The target is a gamma-glutamylcyclotransferase family protein from Spirurina, possibly a single domain of it.

Target sequence: MTNNTKVKMARMALVFVYGTLKRGEPNASIMADLITGMHRFVGTGKTINTYPLIIASEYNIPFCLDKPGIGNRINGELYEIDEQKLEVLDEFEGHPTFYRRQSQEVEMDHNGTIVTAWIYMLPRWTPSLLQGSSDYLETYNSNGPHNRPYIKRLESTIH

Its site combines aromatic residues (Phe92, Phe98, Trp125, Tyr150) with charged ones (Glu91, Glu93, Arg124, Arg153), many of them on loops. The starting design, a 65-residue minibinder, meets it mainly through its second and third helices.

Starting binder: DEEDESDEEEMREMIELLQQLIALLENGEMSLDEVEDEVVEAAMNLPDGLRRKFFKAYRRLLRRR

Co-folded model of the target and the binder:
């Protein structure tokens, strides 16, 4: 805390990412961008609960469906982030209308410690999303063996 | 080129959809939950970049009503 001022304590949150935000994946720069807030890679882990993780849509986007008890325990990465970065991720994920982040338990790979982290999950979907989707995954990689490479369209200067 | 023009057209169509849904919400013809179901349905078939812009537009239009 700084001398002679009331300082709002920096609030750090733990977030677990399983998809395109992971290191080496197509949207990793959103997490890594130092202009949009602070982040720290903590390690890798696996969810305690099981969820359907699928690759779906014509853009081959990974979705973790909010249907606990179905699918697999999900592998991913843990980050400590500040409030600014959390707002950026919320915007990117369309929270709370599209994805809704939920507080869930994650087992850390290196020591088995169980931590609580935010995970962005899809709470509702139309049946058409599941038509032609991948099988349930444990781990997402954009160039994985599923032969469904992520299709990133460039942001337009429309507006 | 054609990809850029297609994205521009998609964005216009998405904004028109949002304006129609917001009008129905303001007229009392749809609830917020019903509007958000339609918004989510539209968003499921977008690439991440356009989806991000779509939700930015949606939040902006909601604030203006």

All structures and outcomes here come from computation, and no affinity is measured. Each mutant is made from, and compared with, the best binder so far, called the template.

When arginine in place of Lys53 is introduced into the binder's third helix, predicted binding is greatly weakened. The lysine only grazes the target's Glu155 and Ser156, yet the mutant cannot be placed reliably. Such light contacts do not explain the loss, and Lys53 stays.

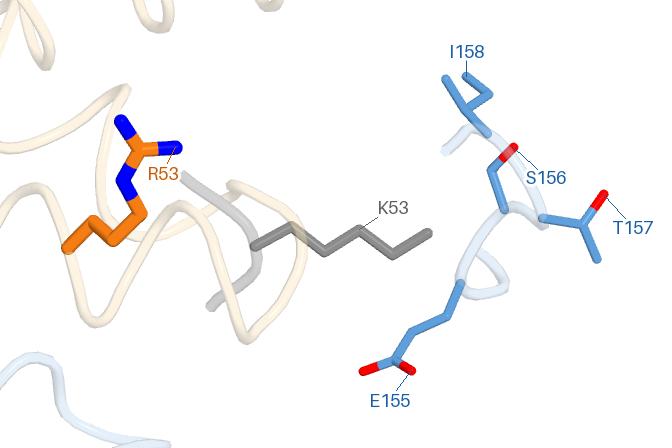
Arginine in place of Lys53, overlaid on the template's pose near target Glu155 and Ser156, with the old side chain gray, the new orange and target residues blue. Dashes in these pictures mark polar contacts in a single prediction; the text follows the consensus of the predictions, so the two can differ.

In the mutant with alanine in place of Met44, the modelled bond with the target is weaker. From the second helix, methionine reaches the target's Phe98 and Trp125, while alanine reaches only Phe98. The short side chain probably leaves this hydrophobic patch underfilled, and it is rejected.

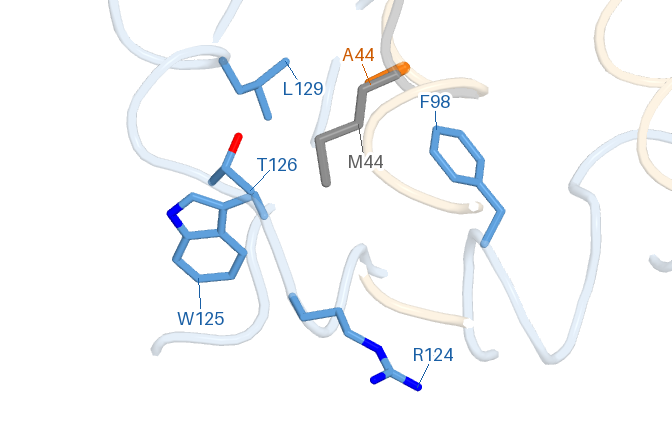
Alanine in place of Met44, beside target Phe98 and Trp125.

It would seem that glutamate in place of Asp7 leaves predicted affinity higher. This first-helix position gives up its salt bridge to the target's Arg153, as does the binder's Glu10, and Pro47 also loses touch with that arginine. These losses do not account for the gain, but the mutant becomes the template.

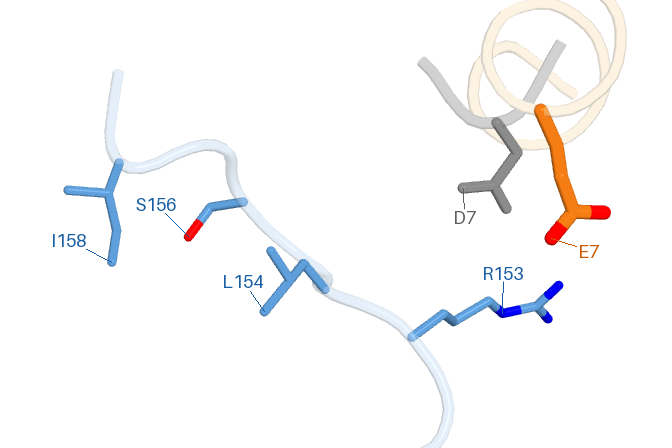
Glutamate in place of Asp7, near target Arg153.

Basically, alanine in place of Glu3 leaves computed binding about level. A salt bridge from the first helix to the target's Arg153 becomes simple packing, suggesting that this charge pair contributes little. The template keeps Glu3.

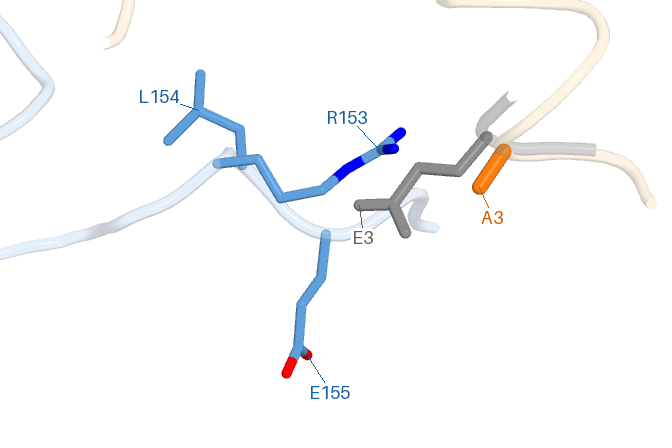
Alanine in place of Glu3, near target Arg153 and Leu154.

When leucine in place of Met44, alanine in place of Arg52 and methionine in place of Phe55 are introduced together, predicted binding is improved. Leu44 keeps the methionine's contacts in this template, with the target's Phe98, Leu122, Trp125 and Leu129, and adds Phe63, so its branched shape may suit the patch. On the third helix, Ala52 drops a salt bridge to the target's Glu91 but still touches Phe92, and Met55 covers Gly94, Thr97 and Phe98 as phenylalanine does. The binder's Arg51 also gains a hydrogen bond to the backbone of target Phe92. No single change can be credited, and all three enter the template.

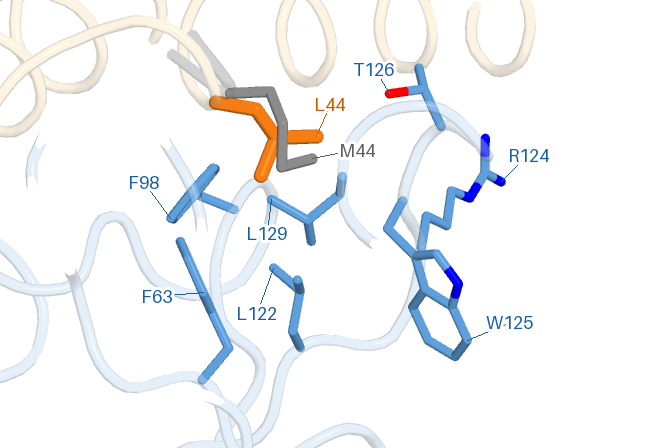
Leucine in place of Met44, among target Phe63, Phe98, Leu122, Trp125 and Leu129.

With alanine in place of Arg59, the modelled bond is about as strong as the template's. The third helix loses a hydrogen bond to the backbone of the target's His95, apparently a dispensable one. With nothing gained, Arg59 stays.

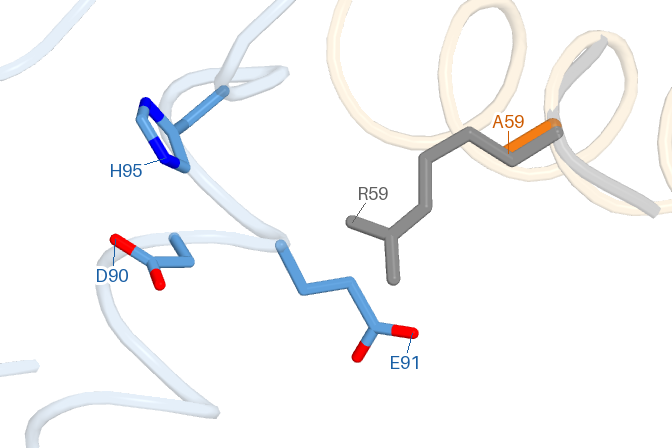
Alanine in place of Arg59, near target Glu91 and His95.

Lysine in place of Asp1, histidine in place of Glu36 and leucine in place of Arg51 would seem to leave predicted affinity much lower. Position 1 makes no lasting contact either way. His36, on the second helix, hydrogen-bonds to the backbone of the target's Thr97, but the binder's Val40 loses Thr97 and Phe98. Leu51 keeps the target's Phe98 while losing Tyr99 and the bond to Phe92. Either disturbance could be responsible, and the set is dropped.

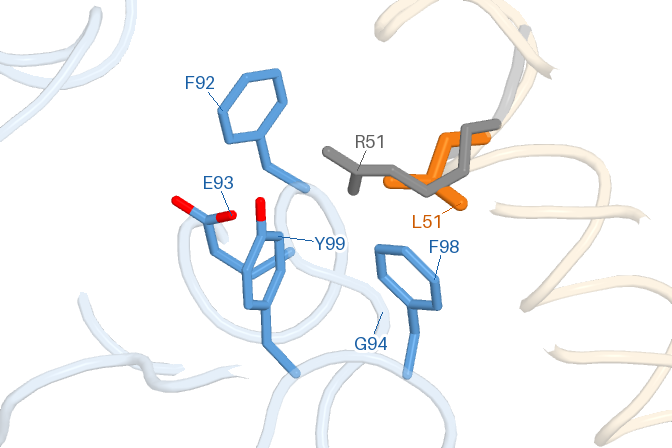
Leucine in place of Arg51, near target Phe92, Phe98 and Tyr99.

Glutamate in place of Asp4 basically pushes computed binding nowhere. Neither acid holds a contact with the target from this first-helix position, and Asp4 remains.

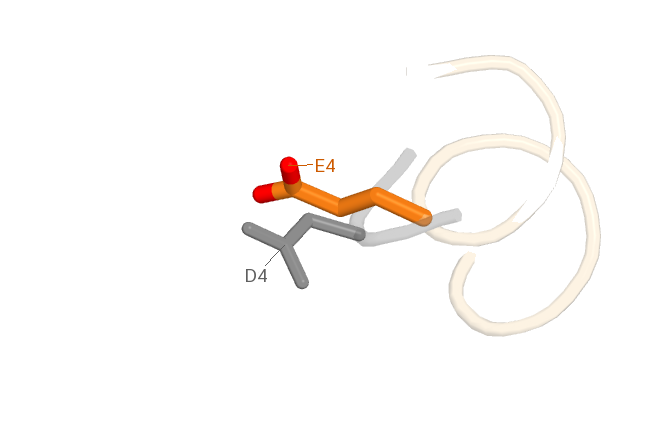
Glutamate in place of Asp4, with no target residue close enough to draw.

When valine in place of Asp48 is introduced, predicted binding is essentially unchanged. Valine, early in the third helix, preserves packing against the target's Ile61, Phe92 and Tyr150 but cannot hydrogen-bond to Tyr150. The binder's Arg51 also loses its bond to Phe92. Neither hydrogen bond looks essential, though the template keeps Asp48.

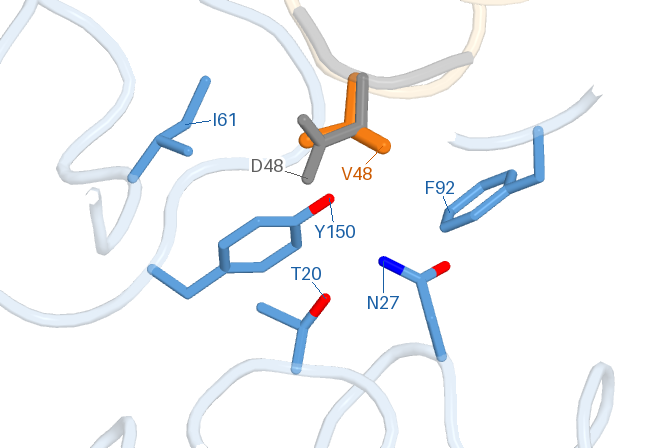
Valine in place of Asp48, beside target Ile61, Phe92 and Tyr150.

In the mutant with tyrosine in place of Glu36, the modelled bond is weaker. Glutamate hydrogen-bonds to the target's Thr97; tyrosine bonds to its backbone and also leans on Arg124. As in the His36 mutant, the binder's Val40 loses Thr97 and Phe98, so the new residue may shift the helix. Added hydrogen bonds elsewhere do not compensate, and Glu36 stays.

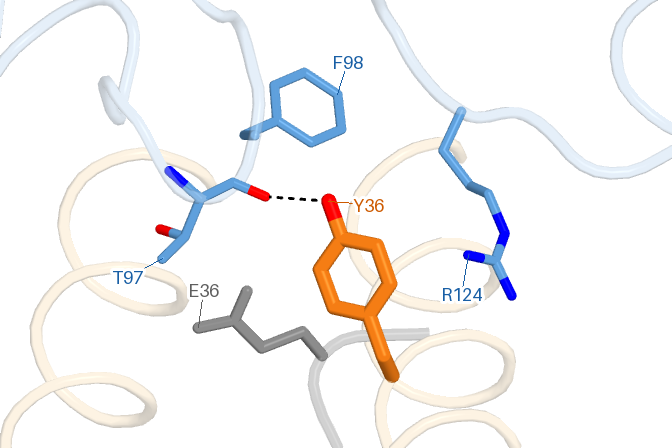
Tyrosine in place of Glu36, near target Thr97, Phe98 and Arg124.

It would seem that glutamate in place of Asp1, glutamine in place of Glu36 and tyrosine in place of Arg51 leave predicted affinity far lower. Position 1 stays clear of the target. Gln36 trades the target's Thr97 for Arg124, and the binder's Val40 again loses its packing. Tyr51 touches the target's Phe98 and Tyr99 but lacks the bond to Phe92. The effects cannot be separated, and none of the changes is kept.

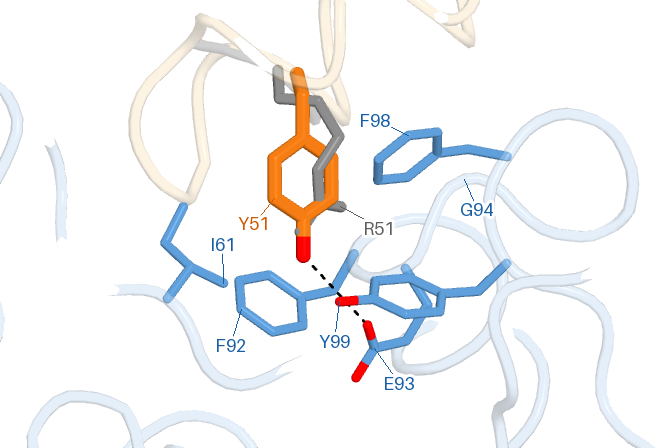
Tyrosine in place of Arg51, near target Phe92, Phe98 and Tyr99.

Together, glutamate in place of Asp1, aspartate in place of Glu41 and lysine in place of Asp48 push computed binding downward. Glu1 contacts nothing, and Asp41, on the second helix, adds a hydrogen bond to the target's Thr126. Lys48 keeps the aspartate's packing and exchanges the Tyr150 bond for one to the target's Thr20, plus a salt bridge to Glu93. The binder's Pro47 and Arg51 lose contacts, but they do so harmlessly with Val48, leaving the cause unclear. The template stands.

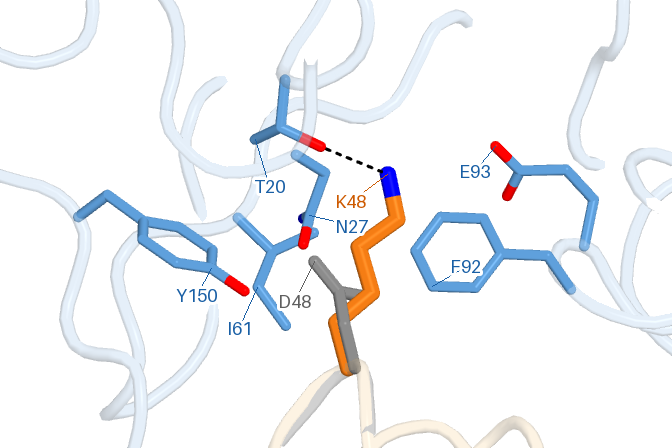
Lysine in place of Asp48, near target Thr20, Glu93 and Tyr150.

When alanine in place of Glu9, valine in place of Ile15 and lysine in place of Arg60 are introduced, predicted binding barely moves. These first- and third-helix positions have no persistent target contact before or after, and the changes are not adopted.

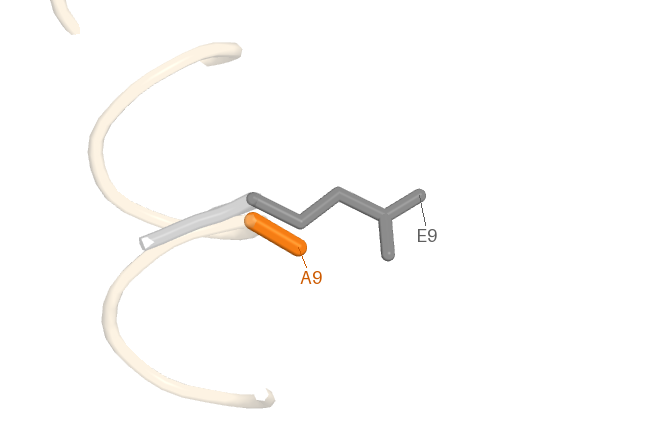
Alanine in place of Glu9, with no target residue within drawing range.

With glutamine in place of Glu41, phenylalanine in place of Pro47 and isoleucine in place of Arg51, the modelled bond is far weaker. In the template, Glu41 rests on the target's Thr126, the loop residue Pro47 on Tyr59 and Arg153, and Arg51 on Phe98 and Tyr99. The mutant finds no dependable position on the target, so new contacts cannot be read, and it is discarded.

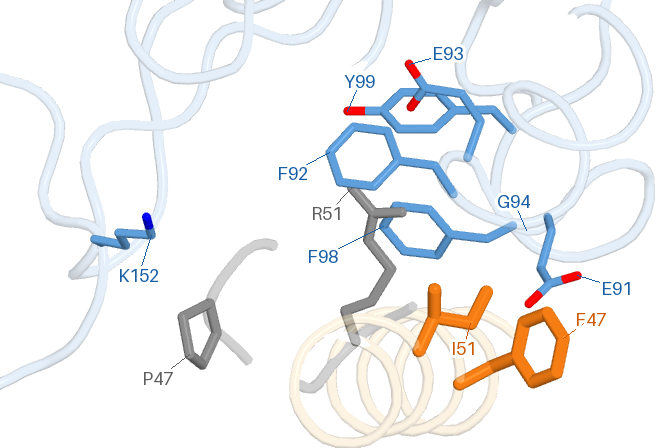
Isoleucine in place of Arg51 and phenylalanine in place of Pro47, overlaid on the template's pose near target Phe92, Phe98 and Lys152.

Arginine in place of Lys56 would seem to leave predicted affinity where it is. Both positive side chains reach from the third helix to form a salt bridge with the target's Glu91. Lys56 stays.

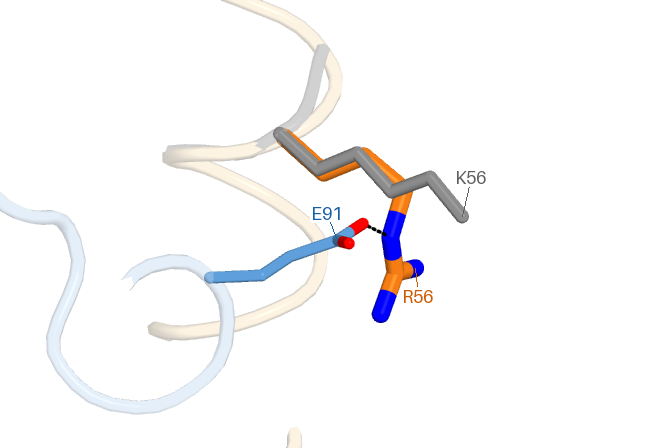
Arginine in place of Lys56, beside target Glu91.

Basically, asparagine in place of Val40 pushes computed binding downward. It still touches the target's Thr97 and Phe98 and hydrogen-bonds to the Thr97 backbone, but the binder's Glu36 loses its own bond to that residue. A polar amide probably suits the Phe98 ring less well than valine, which is retained.

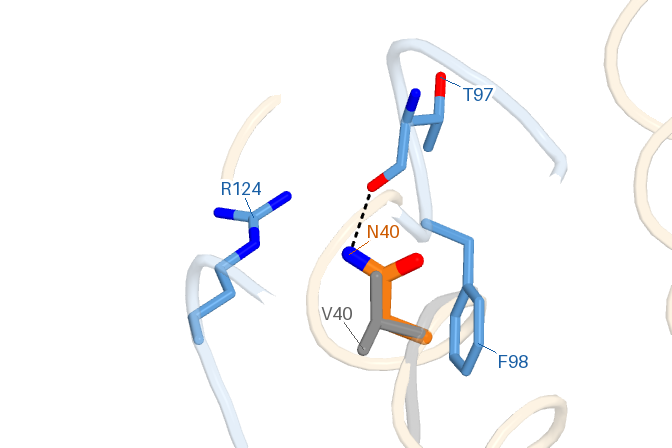
Asparagine in place of Val40, beside target Thr97 and Phe98.

When phenylalanine in place of Arg51 is introduced, predicted binding is sharply weakened. The ring touches the target's Glu93, Gly94 and Phe98 but loses Tyr99 and the bond to Phe92, while the binder's Leu44 and Asp48 shed some packing. This lone change shows that position 51 matters. Since the Val48 mutant manages without that bond, arginine's reach and positive charge near the target's Glu93 may count for more. Arg51 stays.

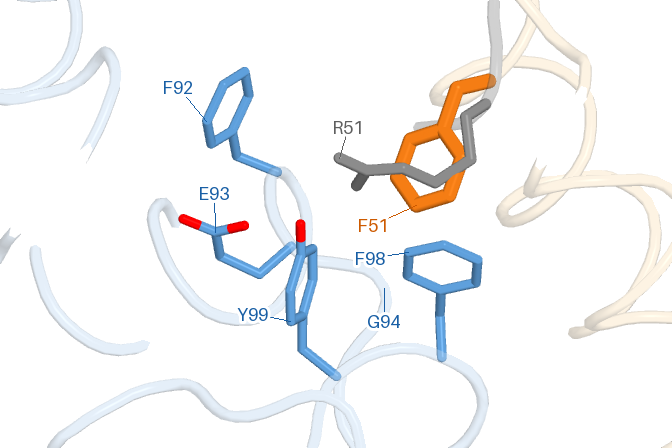
Phenylalanine in place of Arg51, near target Glu93, Gly94 and Phe98.

In the mutant with arginine in place of Glu7, proline in place of Arg51 and glutamine in place of Lys56, the modelled bond is much weaker. Arg7 brings a like charge up to the target's Arg153. Pro51 retains only Phe98 and may distort its helix, while Gln56 loses the Glu91 salt bridge and just brushes Thr97. Any of these could contribute, and the mutant is rejected.

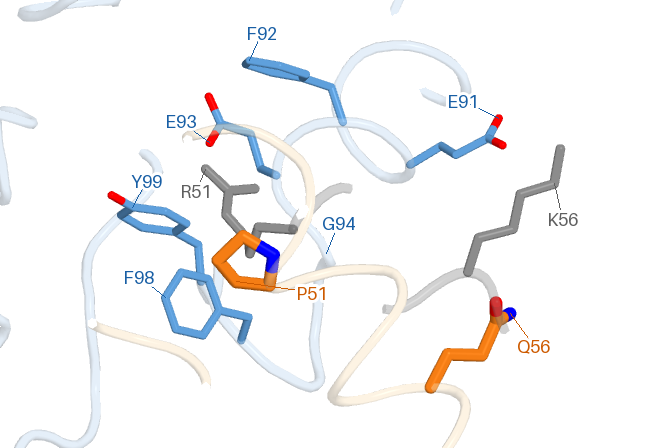
Proline in place of Arg51 and glutamine in place of Lys56, near target Glu91, Phe92 and Phe98.

The best design overall carries Glu7, Leu44, Ala52 and Met55. It is predicted to bind far better than the start, with a confidently modelled interface.

Final binder: DEEDESEEEEMREMIELLQQLIALLENGEMSLDEVEDEVVEAALNLPDGLRAKFMKAYRRLLRRR

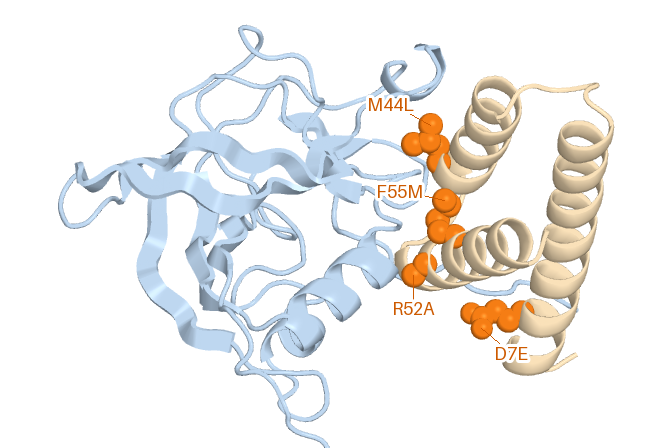
The final complex, with the target pale blue, the binder pale orange and side chains that differ from the start as orange spheres.

For this target, the predictions favor nonpolar side chains around its Phe98: valine at binder position 40, a sizeable residue such as leucine at 44, and methionine at 55, though the last two are supported only as part of a joint change. They favor arginine at 51, since every mutant lacking it fares far worse, along with glutamate at 36 and 7 and lysine at 53. Position 48 accepts aspartate or valine against the target's Phe92 and Tyr150, and position 56 accepts lysine or arginine opposite Glu91. They disfavor alanine at 44, asparagine at 40, tyrosine at 36 and arginine at 53, and extra polar contacts do not by themselves make a better predicted binder.